Side-chain substitutions in a minibinder against exodeoxyribonuclease VIII

The starting design was a 71-residue minibinder that laid its first two helices against a largely helical patch of exodeoxyribonuclease VIII from Sphingobacterium. All structures and binding effects were computed predictions, not measurements.

Target sequence: MERLFTDVMIDIETLDTTPTSVILSIGAVPFNIGDGQAGQEYSSKCNVSMQVRDGHTIGMETLKWWIEQDAGVLSNSLSGGEWVRRSVENLNDFISEKCVDEVRLWSNSPSFDLVILKNALNNPWPFPFWRERDVRTFVAIRSEIAKEFARKATHDPVDDCLRQIDMVCAVYWDLNGISI

Starting binder sequence: RPFPFDPENDAEFILMRFLLVLALDSDPETFSRLARRLLSQFAGAVSPDFLRFVLSLSYEEFRRYAREERR

Predicted structure:
């Protein structure tokens, strides 16, 4: 049987910073914190039009930030994409398939990423709240180590997941006296 | 009577929504700058009629539509 992963890193891109935010994309990468092995990612582009029609929100400061980036990236995100509830259902199925029952769900931070995902699902969230882990809080324990992985935000949530995995693993290994 | 623009074209719908958000939450100078950047990128994704309609609206007209959309 294939080895199941102990942890999953989750990252989303949004047009707002509230629980009802429009989600542009979802990325998730399963990993084993002990050895740093990362599995195949989950990636989904979410349909913006359906979310806006359903009453999800766009924040001015977030929108301004995207416009001031490569505006072509913003315009490309305005067509296509999956129904957001389907995207979140598929995310949760992916986690259940790739990860152990006691999986730790990491994000930077659950009060942002997971709150927004739970709101978009509109069904009971299938994972107990005590499995949630906060990258921001955890890496602060060894901020000098985490700074080695600090880099410019990207438009790709999977890439951001991989960077956050590197940070979390580096801090975890230092705390446990593991030399890599 | 208020006419929130709700075109069948998703790009037109989303572009109008972006413009309304910008108009409601920014001053006229900031709105003008950001709207210009959006329109330059969206010109190829929307009909000429839609583009002419949007370009004919003032900042104050956008704010009026934005407030009515919130209701």
């Amino acid at each position: 049987m294939e080895r199941l992963f102990t942890d999953v890193m989750i990252d989303i891109e949004t047009l707002d910073t509230t629980p009802t935010s429009v989600i542009l994309s979802i990325g998730a990468v399963p990993f084993n914190i002990g050895d740093g092995q990362a599995g195949q990612e989950y990636s989904s582009k979410c349909n913006v039009s359906m979310q806006v029609r359903d009453g999800h929100t766009i924040g001015m400061e977030t929108l301004k930030w995207w416009i001031e980036q490569d505006a072509g990236v913003l315009s490309n995100s305005l067509s296509g994409g999956e129904w957001v509830r389907r995207s979140v259902e598929n995310l949760n199925d992916f986690i259940s398939e790739k990860c152990v029952d006691e999986v730790r769900l990491w994000s930077n931070s659950p009060s942002f990423d997971l709150v927004i995902l739970k709101n978009a699902l509109n069904n009971p969230w299938p994972f107990p709240f005590w499995r949630e882990r906060d990258v921001r809080t955890f890496v602060a324990i060894r901020s000098e180590i985490a700074k080695e992985f600090a880099r410019k935000a990207t438009h790709d949530p999977v890439d951001d997941c991989l960077r956050q995995i590197d940070m979390v693993c580096a801090v975890y290994w230092d705390l446990n006296g593991i030399s890599i | 009577r208020p006419f929130p623009f709700d075109p069948e074209n998703d790009a037109e719908f989303i572009l109008m929504r972006f413009l309304l958000v910008l108009a409601l939450d920014s001053d006229p100078e900031t709105f003008s700058r950001l709207a210009r950047r959006l329109l330059s990128q969206f010109a190829g994704a929307v009909s000429p009629d839609f583009l002419r309609f949007v370009l004919s609206l003032s900042y104050e007209e956008f704010r009026r539509y934005a407030r009515e959309e919130r209701r």

Helix 1 supplied most of the hydrophobic contact. Its F18 lay against target L15, I58, L63, L74 and L78, flanked by binder I14, V21 and L22, while binder D10 and F13 met a more polar edge around target S49 and R53. On helix 2, binder L34, R37 and L38 gathered around target I67.

The first variant changed D to T at position 10, F to Q at 13, L to D at 34 and R to D at 37. It was predicted to bind far less avidly than the starting design, which remained the running best. No reliable pose emerged. Binder F13 had covered target S49, V52 and R53, and binder L34 had rested on target K64 and I67, so making both polar probably sacrificed useful packing.

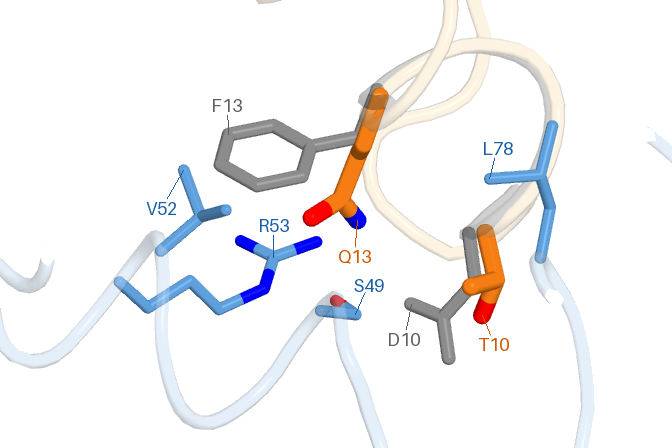
Binder D to T at 10 and F to Q at 13, overlaid on the earlier pose near target S49, V52 and R53, with old side chains gray, new ones orange and target residues blue. In every panel, a dashed line is a polar contact in that particular model; some don't hold up in repeat predictions, and the text doesn't count them.

Next came R to S at position 37, Q to L at 41 and A to R at 45. Benchmarked against the running best, this variant ranked higher for predicted binding and took its place. Binder S37 only grazed target I67, giving up the arginine's hydrogen bond to that backbone, and binder L41 touched target A71 as the glutamine had. In the binder's loop, A45 had lacked a steady partner, whereas R45 hydrogen-bonded to the backbone and side chain of target S75. Arginine's reach plausibly helped, although it was not tested alone.

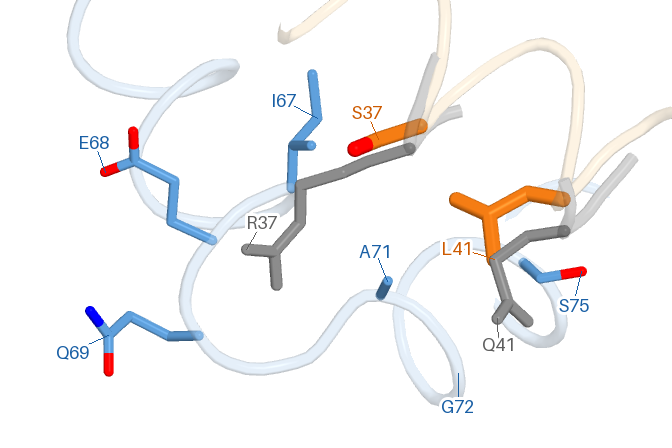
Binder Q to L at 41 and R to S at 37, near target I67, A71 and S75.

On that background, D became I at position 10, D became N at 25 and F became W at 42. These substitutions seemed to leave predicted affinity much lower, and the binder could not be placed with confidence. Isoleucine could not reproduce the side-chain hydrogen bond from binder D10 to target S49, and tryptophan may have been too bulky where binder F42 met target L78.

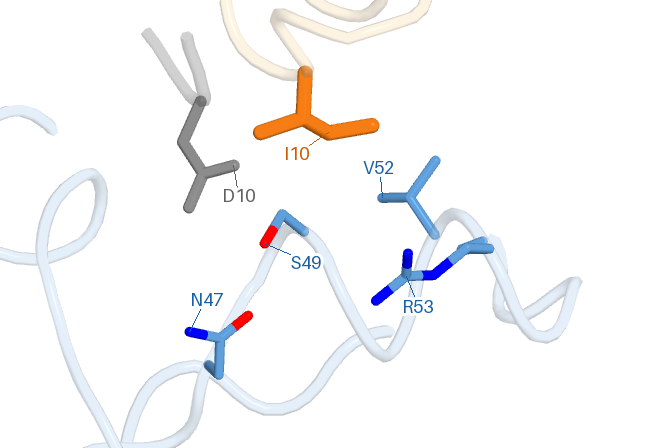
Binder D to I at 10, near target S49, V52 and R53.

Swapping V to W at position 21, L to F at 22, R to Y at 33 and R to H at 45 was expected to make a far weaker binder. Its placement was uncertain. Binder V21 and L22 had fitted around target M60, where aromatic rings may have caused crowding. The variant also removed the arginines that had formed a salt bridge with target E68 and hydrogen bonds with target S75.

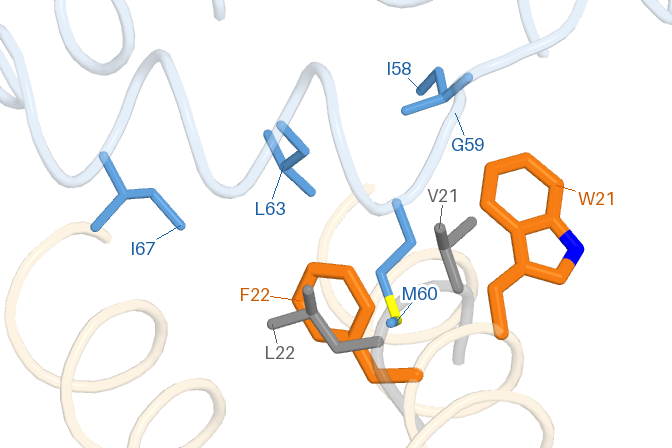
Binder V to W at 21 and L to F at 22, near target I58, M60, L63 and I67.

For F to E at position 13, L to R at 39 and L to Q at 41, the computed verdict was sharply reduced binding. Binder E13 and D10 gained salt bridges to target R53, and binder Q41 hydrogen-bonded to target I67 and S75. However, the packing of binder F13 disappeared, and binder V21 lost target I58. The new polar contacts may not have repaid those losses. Binder position 39 had no steady target contact either way, so any effect there was probably indirect.

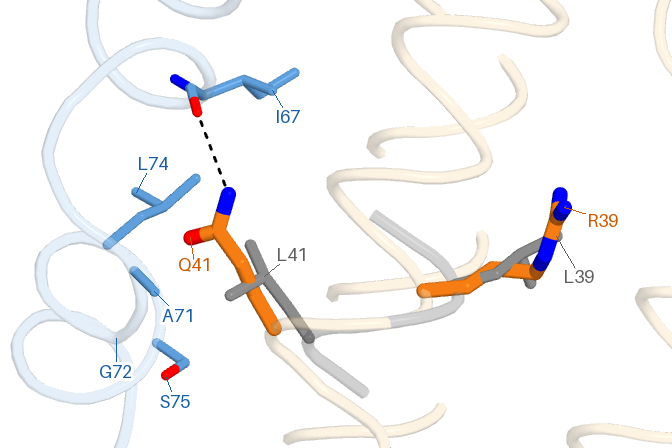
Binder L to Q at 41 and L to R at 39, with target I67, A71 and S75.

Predicted affinity after F to M at position 13, I to P at 14 and R to K at 17 was greatly reduced. The model offered no dependable pose. Binder I14 had nestled against target V48 and L78, with binder F13 and R17 against target V52. Proline lacks the backbone NH that a helix uses for hydrogen bonding, so it may have distorted this whole stretch.

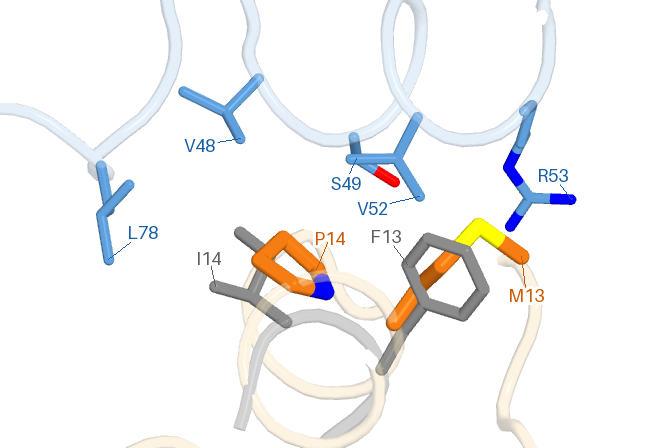
Binder I to P at 14 and F to M at 13, near target V48, V52, R53 and L78.

A variant with L to E at position 34, L to M at 38 and R to Y at 45 was predicted to bind much less avidly than the running best. Its position on the target was unresolved. Both leucines had touched target I67. Glutamate might have paired with target K64, but it also brought a charge near that isoleucine and the acidic target E68, a plausible penalty.

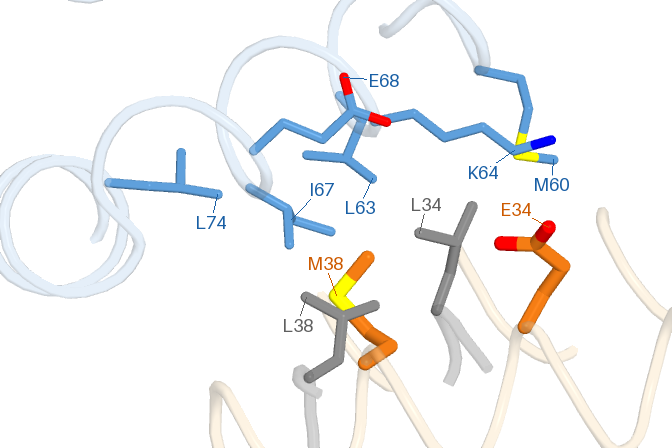
Binder L to E at 34 and L to M at 38, near target K64, I67 and E68.

Another variant combined F to L at position 13, L to N at 22, L to I at 41 and F to Y at 42. Against the running best, it ranked far lower for predicted binding, with no trustworthy pose. Binder L22 had contacted target M60, L63 and I67, a greasy surface offering little to asparagine's amide. Losing the ring at binder position 13 could have added to the cost.

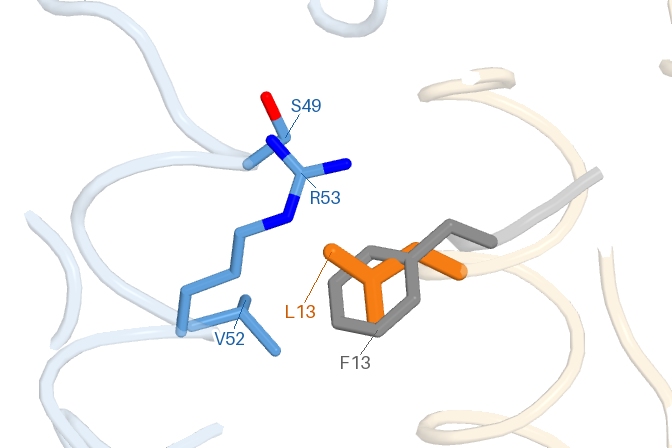
Binder F to L at 13, near target S49, V52 and R53.

Then came A to D at position 11, D to N at 25, L to Q at 41 and L to H at 57. Together they appeared to leave predicted affinity higher, and this variant became the running best. Binder N25 kept the contact with target M60, while the restored Q41 hydrogen-bonded to the backbone of target I67. Binder D11 and H57 made no lasting target contact. Elsewhere, binder D10 gained a salt bridge to target R53, and binder V21 lost target M60. Binder R45 traded its bond to the side chain of target S75 for packing but kept the backbone bond.

No single substitution could take the credit. Those at positions 25 and 41 had each appeared in a variant predicted to be much weaker, which suggested that their earlier companions had caused the trouble.

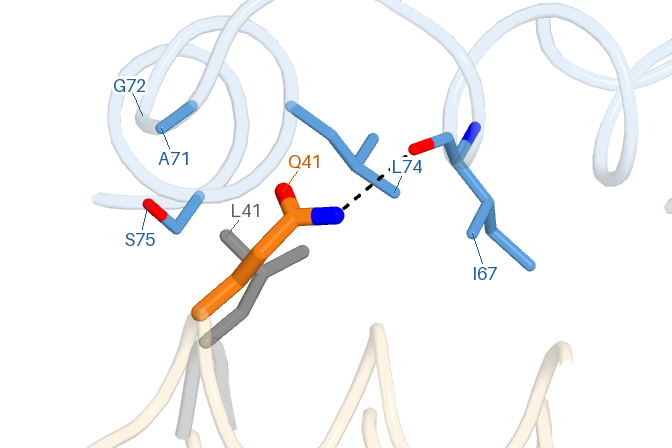
Binder L to Q at 41, near target I67, A71 and S75.

From this new base, swapping D to E at position 10, F to E at 13 and I to V at 14 was expected to give a much weaker binder. Binder E10 paired with target K64 instead of R53, and binder E13 had no steady partner. Binder V14 lay against target M60, L63 and K64, whereas the isoleucine had met V48, S49 and L78. Helix 1 had apparently lost its original seat, even though two of the substitutions were chemically conservative.

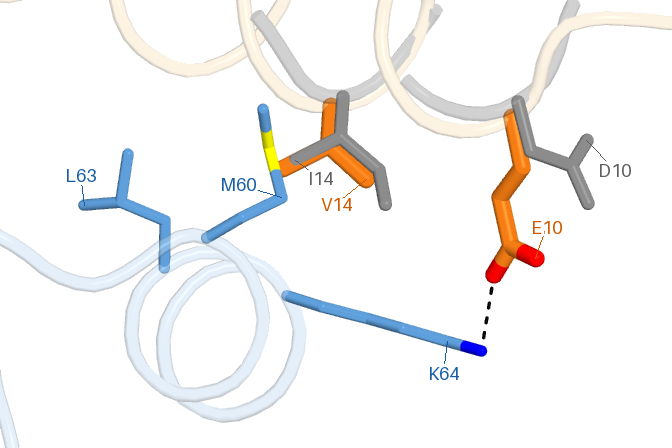
Binder I to V at 14 and D to E at 10, with the designs overlaid near target M60, L63 and K64.

The modelled verdict on V to A at position 21, L to Y at 38 and R to Y at 45 was greatly reduced binding. No convincing arrangement was found. Alanine probably fell short of target I58 and L63, which the valine had reached, while tyrosine may have crowded target I67. The arginine that had held the backbone of target S75 was also gone.

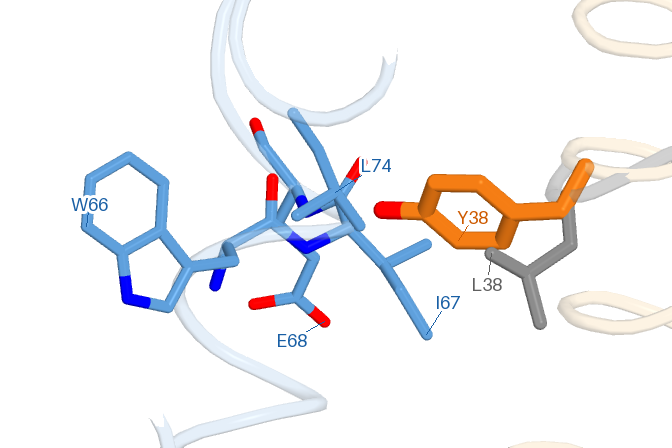
Binder L to Y at 38, overlaid on the earlier pose near target W66, I67 and L74.

After D to E at position 10, G to E at 44 and Y to F at 65, computed affinity fell steeply. The binder adopted a different pose, with its E10 again bridging to target K64. Binder positions 44 and 65 had no steady target contact before or after. Glutamate's extra methylene may have fitted poorly beside target S49 and R53, but replacing a flexible loop glycine could also have altered the binder's shape.

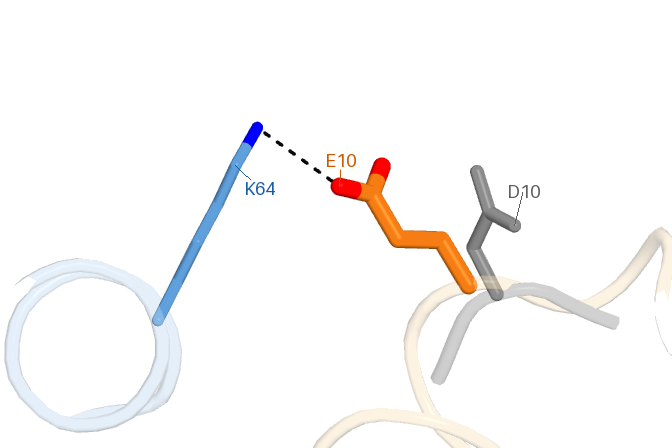
Binder D to E at 10, with the designs overlaid near target K64.

Changing D to A at position 10, F to W at 13, I to T at 14 and R to K at 45 seemed to leave predicted affinity far lower. In the altered pose, binder A10 and W13 had no stable partners, T14 sat against target M60, L63 and K64, and binder K45 merely brushed target M60. Disturbing the contacts around target S49 and S75 together may have removed what oriented the binder.

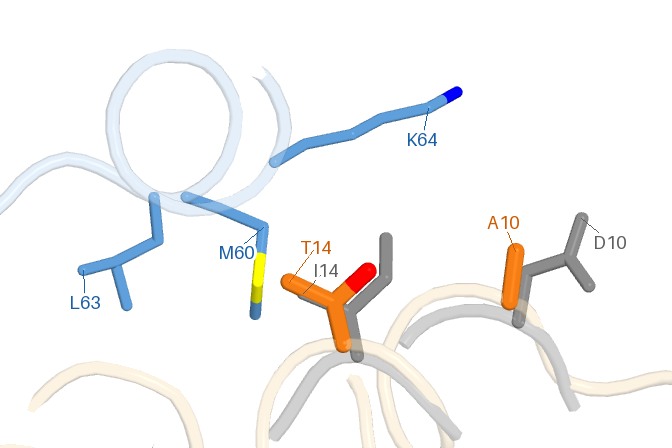
Binder I to T at 14 and D to A at 10, with the designs overlaid near target M60, L63 and K64.

The variant with I to W at position 14, R to V at 17 and L to V at 22 was predicted to bind far less avidly than the running best. It sat differently: binder W14 met target K64, I67 and E68, binder V17 met target I67, and binder V22 scarcely reached target L78. All the new side chains were hydrophobic, which suggested that size and shape mattered as well as greasiness.

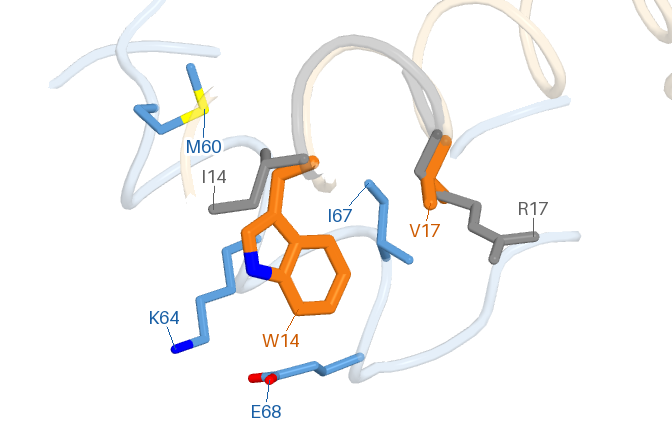
Binder I to W at 14 and R to V at 17, with the designs overlaid near target K64, I67 and E68.

A further variant changed F to Y at position 18, R to M at 33 and S to A at 37. Compared with the running best, it ranked much lower for modelled binding. The binder was repositioned, with its M33 against target S49 and V52 and its A37 against target M60. Binder Y18 left the hydrophobic cluster that phenylalanine had occupied and hydrogen-bonded to target E68. Burying a hydroxyl in that cluster was probably unfavorable, although the lost salt bridge from binder R33 may also have mattered.

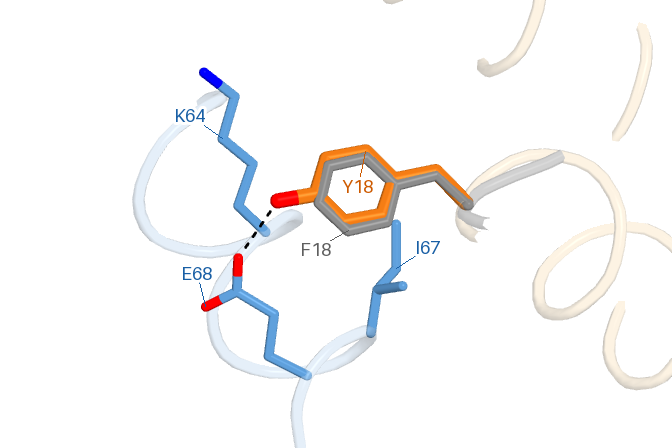
Binder F to Y at 18, with the designs overlaid near target K64, I67 and E68.

Swapping D to N at position 10, I to H at 14 and L to D at 38 was expected to weaken binding greatly. The model could not settle on a pose. Asparagine lacked the charge to pair with target R53, histidine brought polarity toward target V48 and L78, and aspartate put a charge where leucine had covered target I67. Any of these could have contributed.

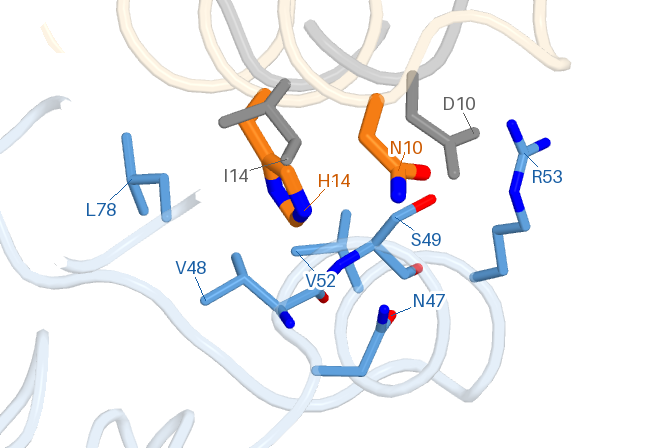
Binder I to H at 14 and D to N at 10, overlaid on the earlier pose near target V48, S49, R53 and L78.

The best design overall was the ninth variant, which had a confidently modelled interface and was predicted to bind better than the start. It carried A to D at position 11, D to N at 25, R to S at 37, A to R at 45 and L to H at 57, with position 41 back at its original glutamine.

Final binder sequence: RPFPFDPENDDEFILMRFLLVLALNSDPETFSRLARSLLSQFAGRVSPDFLRFVLSHSYEEFRRYAREERR

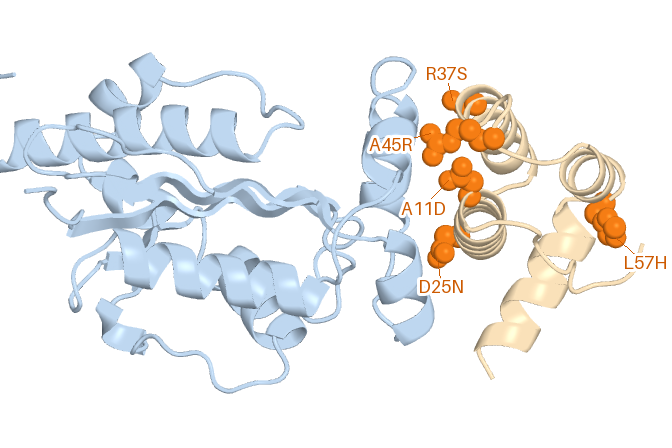
The final complex, with the target pale blue, the binder pale orange and side chains that differ from the start as orange spheres.

Because substitutions always came in groups, the preferences at single positions remained inferences. The predictions favored a closely fitted hydrophobic face on the binder: F18 in the cluster around target L63 and L74, aliphatic I14, V21 and L22 beside it, F13 over target V52, L34 and L38 on target I67, and F42 on target L78. Around that face they favored well-placed polar groups, with binder D10 at target S49 and R53, binder R33 near target E68, and binder Q41 and R45 reaching the target backbone at I67 and S75. Binder positions 25, 37 and 41 tolerated some change. The predictions argued against charged or polar groups in the hydrophobic face, larger rings at its aliphatic positions, proline in helix 1 and any of the tested replacements for binder D10, even glutamate.